# Editing a nanobody against arsenate reductase

This site on arsenate reductase from an Ignavibacteriales bacterium posed a mixed chemical problem. Its largely helical surface combined leucine, isoleucine and phenylalanine with lysines and glutamates, so a binder had to cover nonpolar side chains while accommodating nearby charges.

Target: MKSLNKIKVYEKPTCTTCRKIAKAFSELGVDFEKINYYIDPFTKSKLKSLLIKMKMKPSELLRKNDEAFKKLKSQIEKLNENEILDLMIKNPDLVQRPIVEKGDKAILARPPERIKEII

Starting nanobody: EVQLQASGGGLVQAGGSLRLSCAASRSLENPFGFGWYRQAPGKQRELVASILSDGSTNYPDSVKGRFAISRDNAENTVYLQMNSLKPEDTAVYYCNTYTLSLESFWGQGTQVTVSS

Structure prediction before any mutation:
Amino acid sequence: MKSLNKIKVYEKPTCTTCRKIAKAFSELGVDFEKINYYIDPFTKSKLKSLLIKMKMKPSELLRKNDEAFKKLKSQIEKLNENEILDLMIKNPDLVQRPIVEKGDKAILARPPERIKEII
Amino acid sequence: EVQLQASGGGLVQAGGSLRLSCAASRSLENPFGFGWYRQAPGKQRELVASILSDGSTNYPDSVKGRFAISRDNAENTVYLQMNSLKPEDTAVYYCNTYTLSLESFWGQGTQVTVSS
């Protein structure tokens, strides 16, 4: 009923999975909004809210195959979860994407079939 | 390889009805759902109905109340019931769906011609 059920996709536009999801949603007439978190950065409260909805710890959202992660690995190993969250806010390359949010639910769409948990 | 087969098109007079069907060559699981589209000569392909994995449906205003999409629970077959057809509905109608890896599948189209 309400706009609070509008789907939000937190993404980097060049991400292949992000593009495929956006294309499918558009083709199926799904009402959704794309949020480029490199331009509109996460606040700490927002990313924490998403992690709660996804039932994930900050450490589980780390993009471990990325060069930014590899450069920071030894530092990250010494951090607690709150410190990892702070690091992710400062370093968007560390954040896995896409994240799909609808109302009180959110998922990391990796693998992409997790979308059916939201739609 | 999966193939989609759209069928049920034909010639019908204005005010009439047609039922289109779209069957996959094998069972598909996908995270999104199915869509019906149409393309008239010289126009871009447009969505006319979709049914999502949760069973919810979407329709553009041009067909809302006249078209109904449905899906057979036992088969990967979707239907488009088209009522109160108008000459403006004349087009080739296509169906599509998606793989788990988000690759889209488009069926061959079926011609619908609505005479005045």
């Amino acid at each position: 009923m309400k706009s609070l059920n509008k789907i939000k996709v937190y993404e980097k536009p060049t991400c292949t999975t992000c593009r495929k999801i956006a294309k499918a949603f558009s083709e199926l007439g799904v009402d959704f909004e794309k949020i480029n978190y490199y331009i509109d950065p996460f606040t700490k409260s927002k990313l924490k809210s998403l992690l709660i909805k996804m039932k994930m710890k900050p450490s589980e959202l780390l993009r471990k195959n990325d060069e930014a992660f590899k450069k920071l690995k030894s530092q990250i190993e010494k951090l607690n979860e709150n410190e990892i969250l702070d690091l992710m806010i400062k370093n968007p390359d560390l954040v896995q994407r896409p994240i799909v949010e609808k109302g009180d639910k959110a998922i990391l769409a990796r693998p992409p079939e997790r979308i059916k948990e939201i739609i | 390889e999966v193939q989609l087969q759209a069928s049920g098109g034909g010639l019908v007079q204005a005010g009439g009805s047609l039922r289109l069907s779209c069957a996959a060559s094998r069972s598909l699981e996908n995270p999104f759902g199915f869509g019906w589209y149409r393309q008239a000569p010289g126009k871009q392909r447009e969505l006319v109905a979709s049914i999502l994995s949760d069973g919810s449906t979407n329709y553009p205003d041009s067909v809302k109340g006249r078209f109904a999409i449905s899906r057979d629970n036992a088969e990967n077959t979707v239907y488009l019931q088209m009522n109160s057809l108008k000459p403006e509905d004349t087009a080739v109608y296509y169906c599509n769906t998606y793989t788990l890896s988000l690759e889209s599948f488009w069926g061959q189209g079926t011609q619908v011609t609505v005479s005045s």

All structures and binding effects here were computed predictions, not measurements. Numbering runs sequentially along each chain rather than following an antibody scheme.

Initially, the binder's Phe32 in CDR1 lay against target Ile21, Ala24, Phe25, Leu28, Ile115 and Ile119. CDR2 gathered around target Leu28 and Ile119, while CDR3 reached target Lys20. Each trial was compared with the best design so far, called the reference.

## Trial 1: S50R/L100I

The predicted verdict on S50R/L100I was strongly destabilizing for binding. Ser50 in CDR2 had touched target Leu28 and hydrogen-bonded to its backbone, while Leu100 in CDR3 had grazed target Pro112 and Glu113. The variant could not be placed reliably, so neither edit could be singled out.

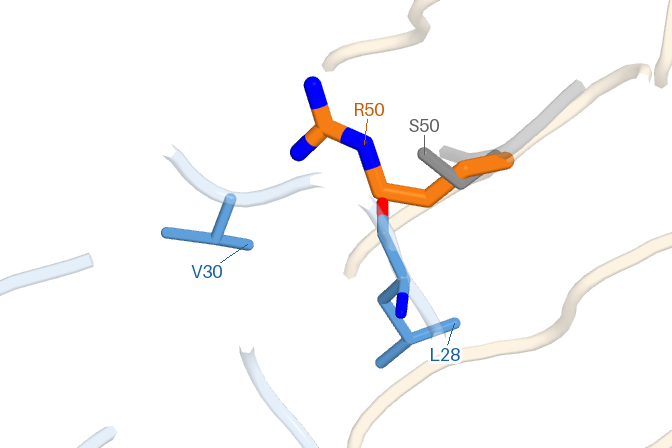
S50R near target Leu28 and Val30, with the old side chain gray, the new one orange and target residues blue. Only one of the repeated predictions is pictured each time, with dashes for its possible hydrogen bonds; only those that persist from model to model count as bonds in the text.

## Trial 2: E103W

The bottom line on E103W was poorer predicted binding. Glu103 in CDR3 had formed a salt bridge with target Lys20, whereas tryptophan found no lasting partner. Losing that charge pair probably contributed, though binder Phe32 also slipped off target Ile21 and Ala24.

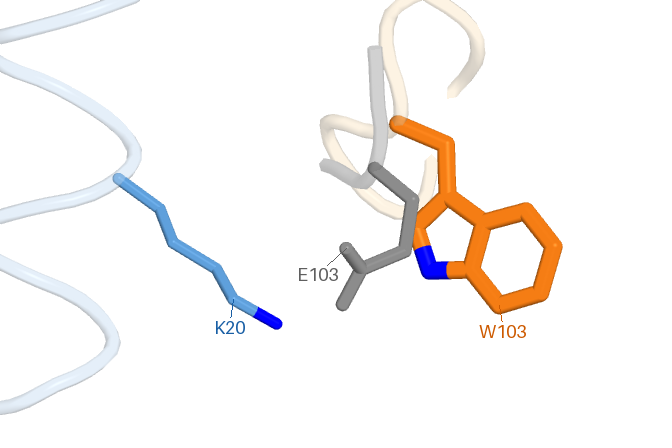
E103W beside target Lys20.

## Trial 3: F32Y/D54E

For F32Y/D54E, the computed call was sharply reduced binding. Phe32 had occupied the hydrophobic patch, and Asp54 in CDR2 had made a backbone-to-backbone hydrogen bond with target Ile119. No dependable bound arrangement emerged. Burying tyrosine's hydroxyl may have been costly, but the longer acid at 54 could also have been responsible.

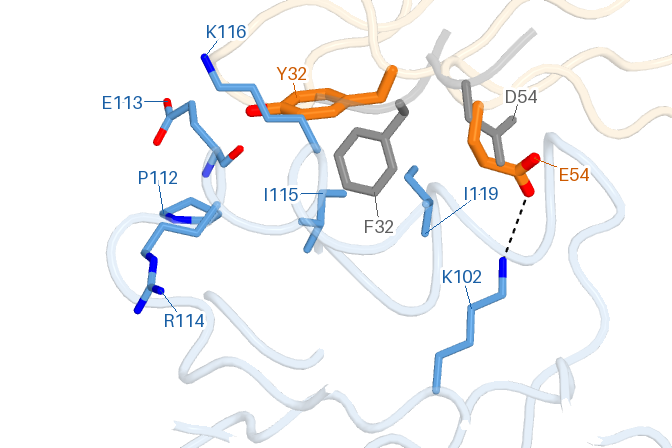
F32Y/D54E with target Lys102, Pro112 through Lys116, and Ile119.

## Trial 4: F32M/S101T

F32M/S101T was modelled as destabilizing for binding. Binder Met32 kept target Phe25, Ile115 and Ile119 but lost Ile21, Ala24 and Leu28. In CDR3, Ser101 had brushed target Lys20, Thr101 made no consistent contact, and the Glu103 salt bridge disappeared. Either the reduced packing or the lost charge pair could have mattered.

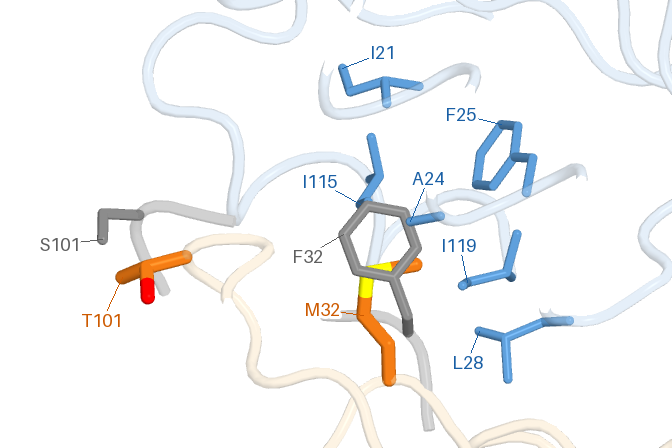
F32M/S101T with target Ile21, Ala24, Phe25, Leu28, Ile115 and Ile119.

## Trial 5: G35V/S101P

G35V/S101P came out with much poorer predicted binding. In CDR1, position 35 traded a faint contact with target Leu28 for one with Glu27. Binder Pro101 had no steady partner, and Phe32 lost target Ile21 and Ala24. Both edits restricted backbone freedom, so altered loop shape was a plausible cause.

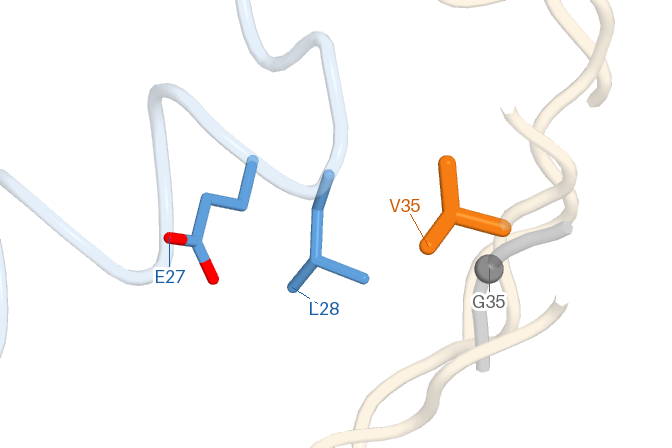
G35V near target Glu27 and Leu28.

## Trial 6: S50R/D54N

The prediction for S50R/D54N was reduced binding. Binder Arg50 preserved serine's contacts with target Leu28, although binder Asn58 lost its hydrogen bond there. Asn54 still bonded to the backbone of target Ile119 but no longer packed against it. Arginine could evidently fit at 50, suggesting that it alone did not explain trial 1.

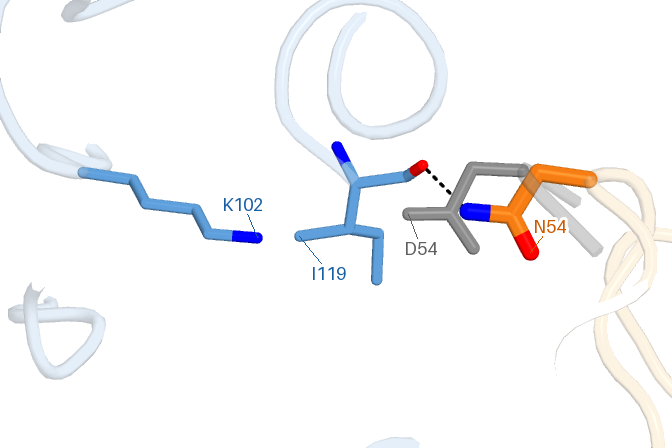
D54N with target Lys102 and Ile119.

## Trial 7: N58H/L100Y

The computed verdict on N58H/L100Y was stabilizing for binding, and it replaced the starting design as the reference. Where leucine had hardly reached the surface, binder Tyr100 lay against target Glu113, Ile115 and Lys116 and hydrogen-bonded to the backbones of Glu113 and Ile119. In CDR2, His58 exchanged asparagine's bond to target Leu28 for contact with Gly29.

Tyrosine's broad ring and polar tip seemed well suited to this mixed surface, but the edits were not tested separately. Binder Phe32 again lost target Ile21 and Ala24, so those contacts appeared dispensable.

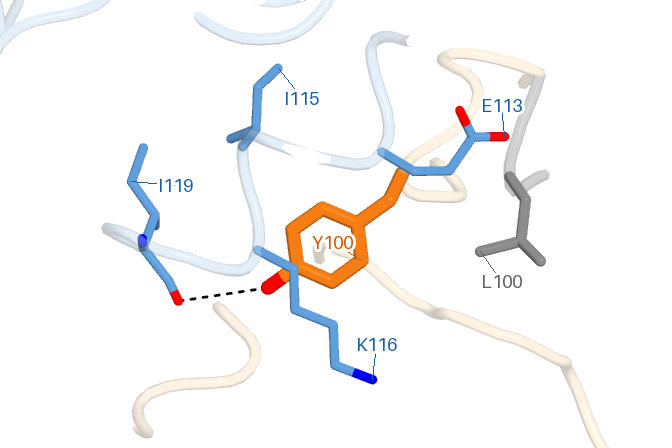
L100Y with target Glu113, Ile115, Lys116 and Ile119, the old binder overlaid on the new pose.

## Trial 8: G33N

The upshot of G33N was far poorer expected binding. Gly33 in CDR1 had only skimmed target Leu28, yet with asparagine the binder had no convincing placement. The position may have needed glycine's small size or unusual backbone angles.

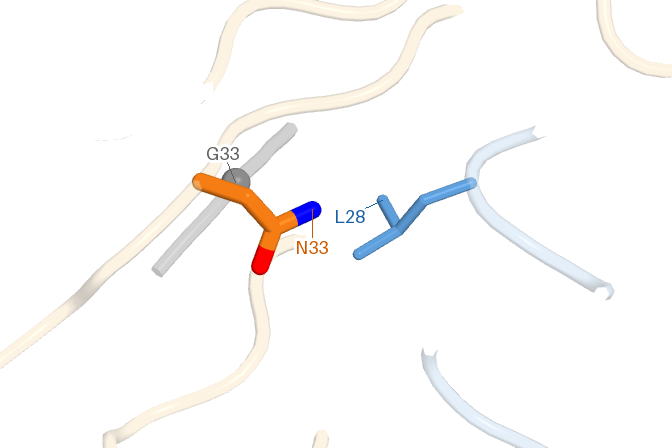
G33N beside target Leu28.

## Trial 9: S50F/L52V

S50F/L52V was predicted to reduce binding severely. Both original CDR2 residues had touched target Leu28, with Leu52 also reaching target Val30, but the variant's position was uncertain. A ring at 50 might have crowded the site, or the shorter valine might have left a gap.

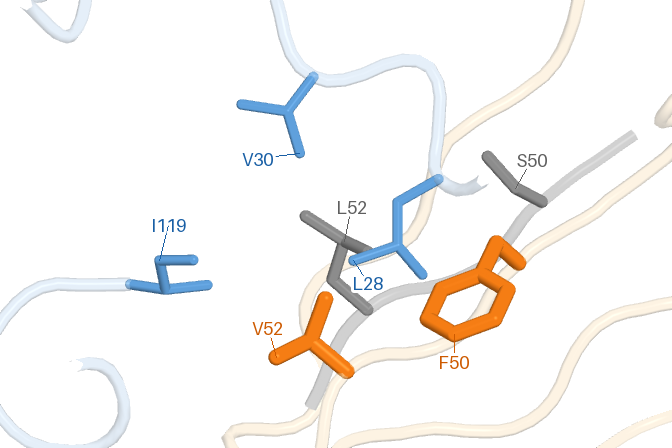
S50F/L52V with target Leu28, Val30 and Ile119.

## Trial 10: H58F

The modelled verdict on H58F was roughly neutral for binding, so His58 stayed. Both rings rested on target Gly29, suggesting that histidine's nitrogens were unnecessary there. Added contact between framework Leu47 and target Leu28 brought no clear benefit.

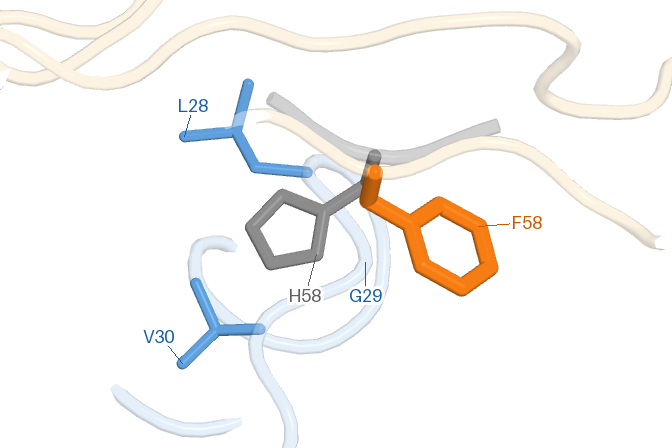
H58F near target Leu28, Gly29 and Val30.

## Trial 11: G35A

G35A left predicted binding essentially unaffected and was not kept. Glycine had grazed target Leu28, and alanine grazed both Glu27 and Leu28. A methyl group was therefore tolerated, which suggested that trial 5 suffered from valine's greater bulk, the proline, or both.

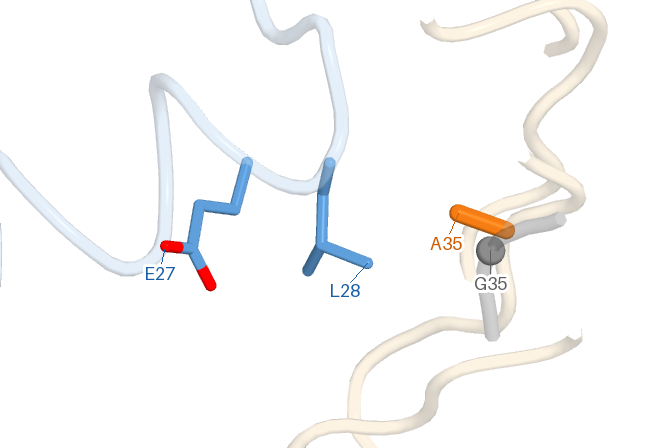
G35A with target Glu27 and Leu28.

## Trial 12: N30Q/L102R

The computed call on N30Q/L102R was greatly reduced binding. Asn30 in CDR1 had hydrogen-bonded to target Lys116, which glutamine scarcely reached. Leu102 in CDR3 had nestled against target Lys20, Ile21 and Pro112, while arginine held no stable contact. A positive charge probably suited that nonpolar spot beside a lysine poorly, although both edits removed interactions.

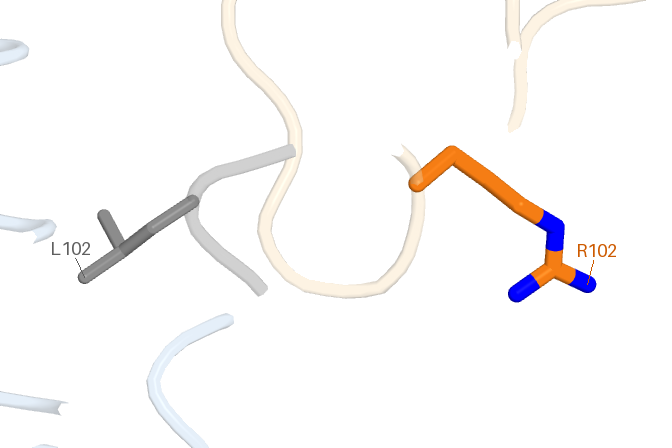
L102R with the old binder overlaid on the new pose and no target residue near enough to draw.

## Trial 13: F32E

F32E was predicted to be strongly destabilizing for binding. The reference's Phe32 had covered target Phe25, Leu28 and Ile119, and glutamate yielded no trustworthy complex. The likely cost was stripping water from a carboxylate among nonpolar side chains.

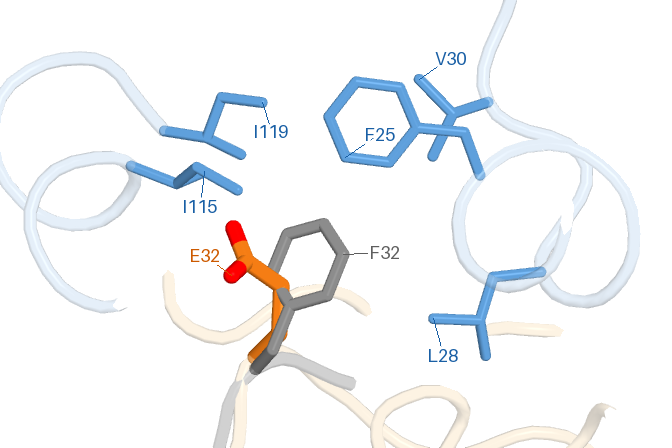
F32E overlaid on the earlier design's pose, with target Phe25, Leu28, Val30, Ile115 and Ile119.

## Trial 14: N30D

The bottom line on N30D was little change in modelled binding, so Asn30 remained. Its hydrogen bond to target Lys116 became a salt bridge. The added attraction may have been offset by the cost of partly dehydrating the charges.

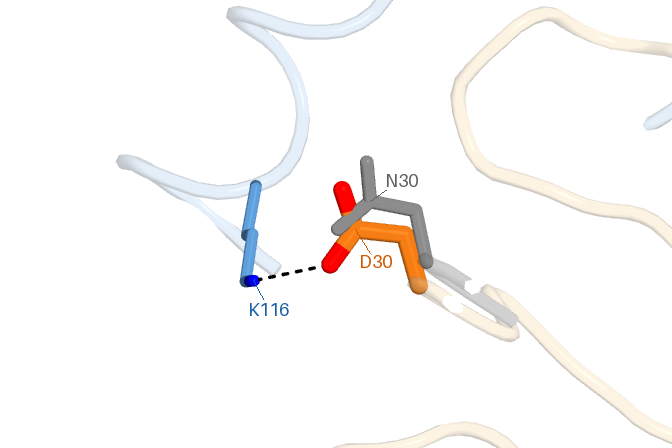
N30D beside target Lys116.

## Trial 15: F32L

F32L was predicted to enhance binding and joined the reference. Leucine retained target Leu28 and Ile119 but lost Phe25. Binder Leu52 and Asp54 gained packing against target Ile119, while Asn30 lost its bond to target Lys116. A compact, branched hydrophobe may have let CDR2 settle closer. Methionine had fared differently, but in an earlier background and alongside another edit.

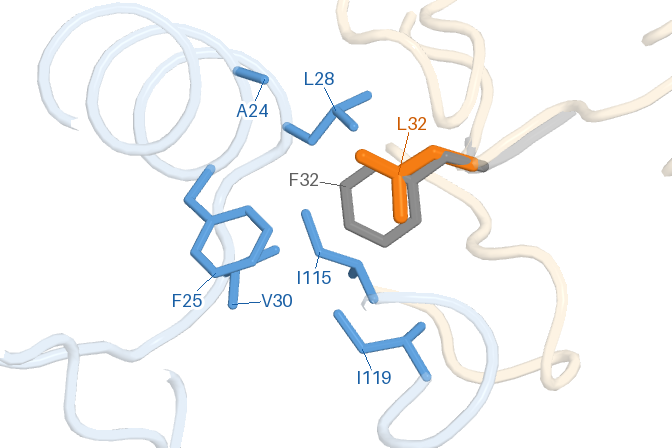
F32L with target Ala24, Phe25, Leu28, Val30, Ile115 and Ile119.

## Trial 16: P31L/S104G

The predicted verdict on P31L/S104G was stabilizing for binding, and both edits were kept. Neither position 31 in CDR1 nor 104 in CDR3 consistently touched the target before or after. Binder Asn30 regained its bond to target Lys116, and Ser53 met target Ile119, while framework Tyr37 lost packing against target Glu27. Direct contacts did not explain the gain, which may have reflected loop adjustment.

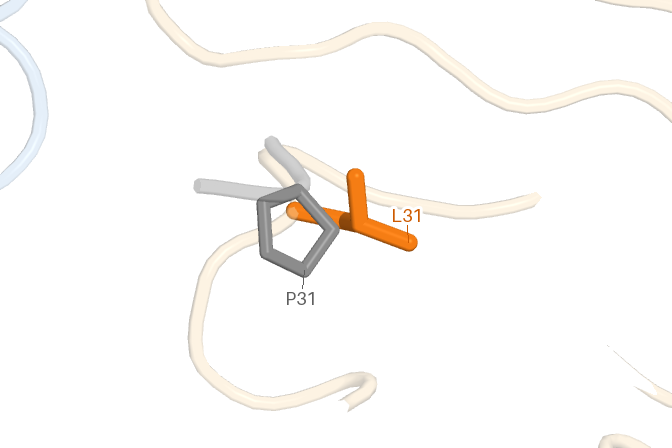
P31L, with no target residue near enough to draw.

## The design carrying P31L/F32L/N58H/L100Y/S104G

This was the best design overall, with a confidently modelled interface and far better predicted binding than the start.

Final nanobody: EVQLQASGGGLVQAGGSLRLSCAASRSLENLLGFGWYRQAPGKQRELVASILSDGSTHYPDSVKGRFAISRDNAENTVYLQMNSLKPEDTAVYYCNTYTYSLEGFWGQGTQVTVSS

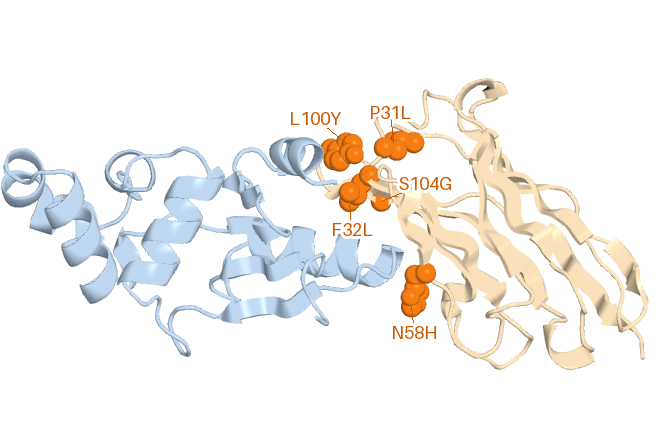
The final complex, with the target pale blue, the binder pale orange and side chains that differ from the start as orange spheres.

## What this target wanted from a binder

The predictions favored nonpolar coverage of target Phe25, Leu28, Val30 and Ile119 by binder Leu32 and Leu52, with leucine preferred over phenylalanine at 32. In CDR3, the favored design used Leu102 against target Lys20, Ile21 and Pro112. Two tyrosines combined packing with hydrogen bonds: Tyr98 around target Glu27, and Tyr100 along the target's C-terminal stretch.

Polar support came from binder Tyr37 and Ser50, bonded to the backbones of target Glu27 and Leu28, and from asparagine or aspartate at 30 facing target Lys116. Binder Asp54 finished in a salt bridge with target Lys102. Glutamate was preferred over tryptophan at 103, although its original salt bridge was absent from the final model.

The predictions argued most directly against a negative charge at binder position 32 and asparagine in place of Gly33. Bulky residues at 50, replacements for Asp54, proline at 101 and arginine at 102 also looked risky, though each was seen only alongside another edit.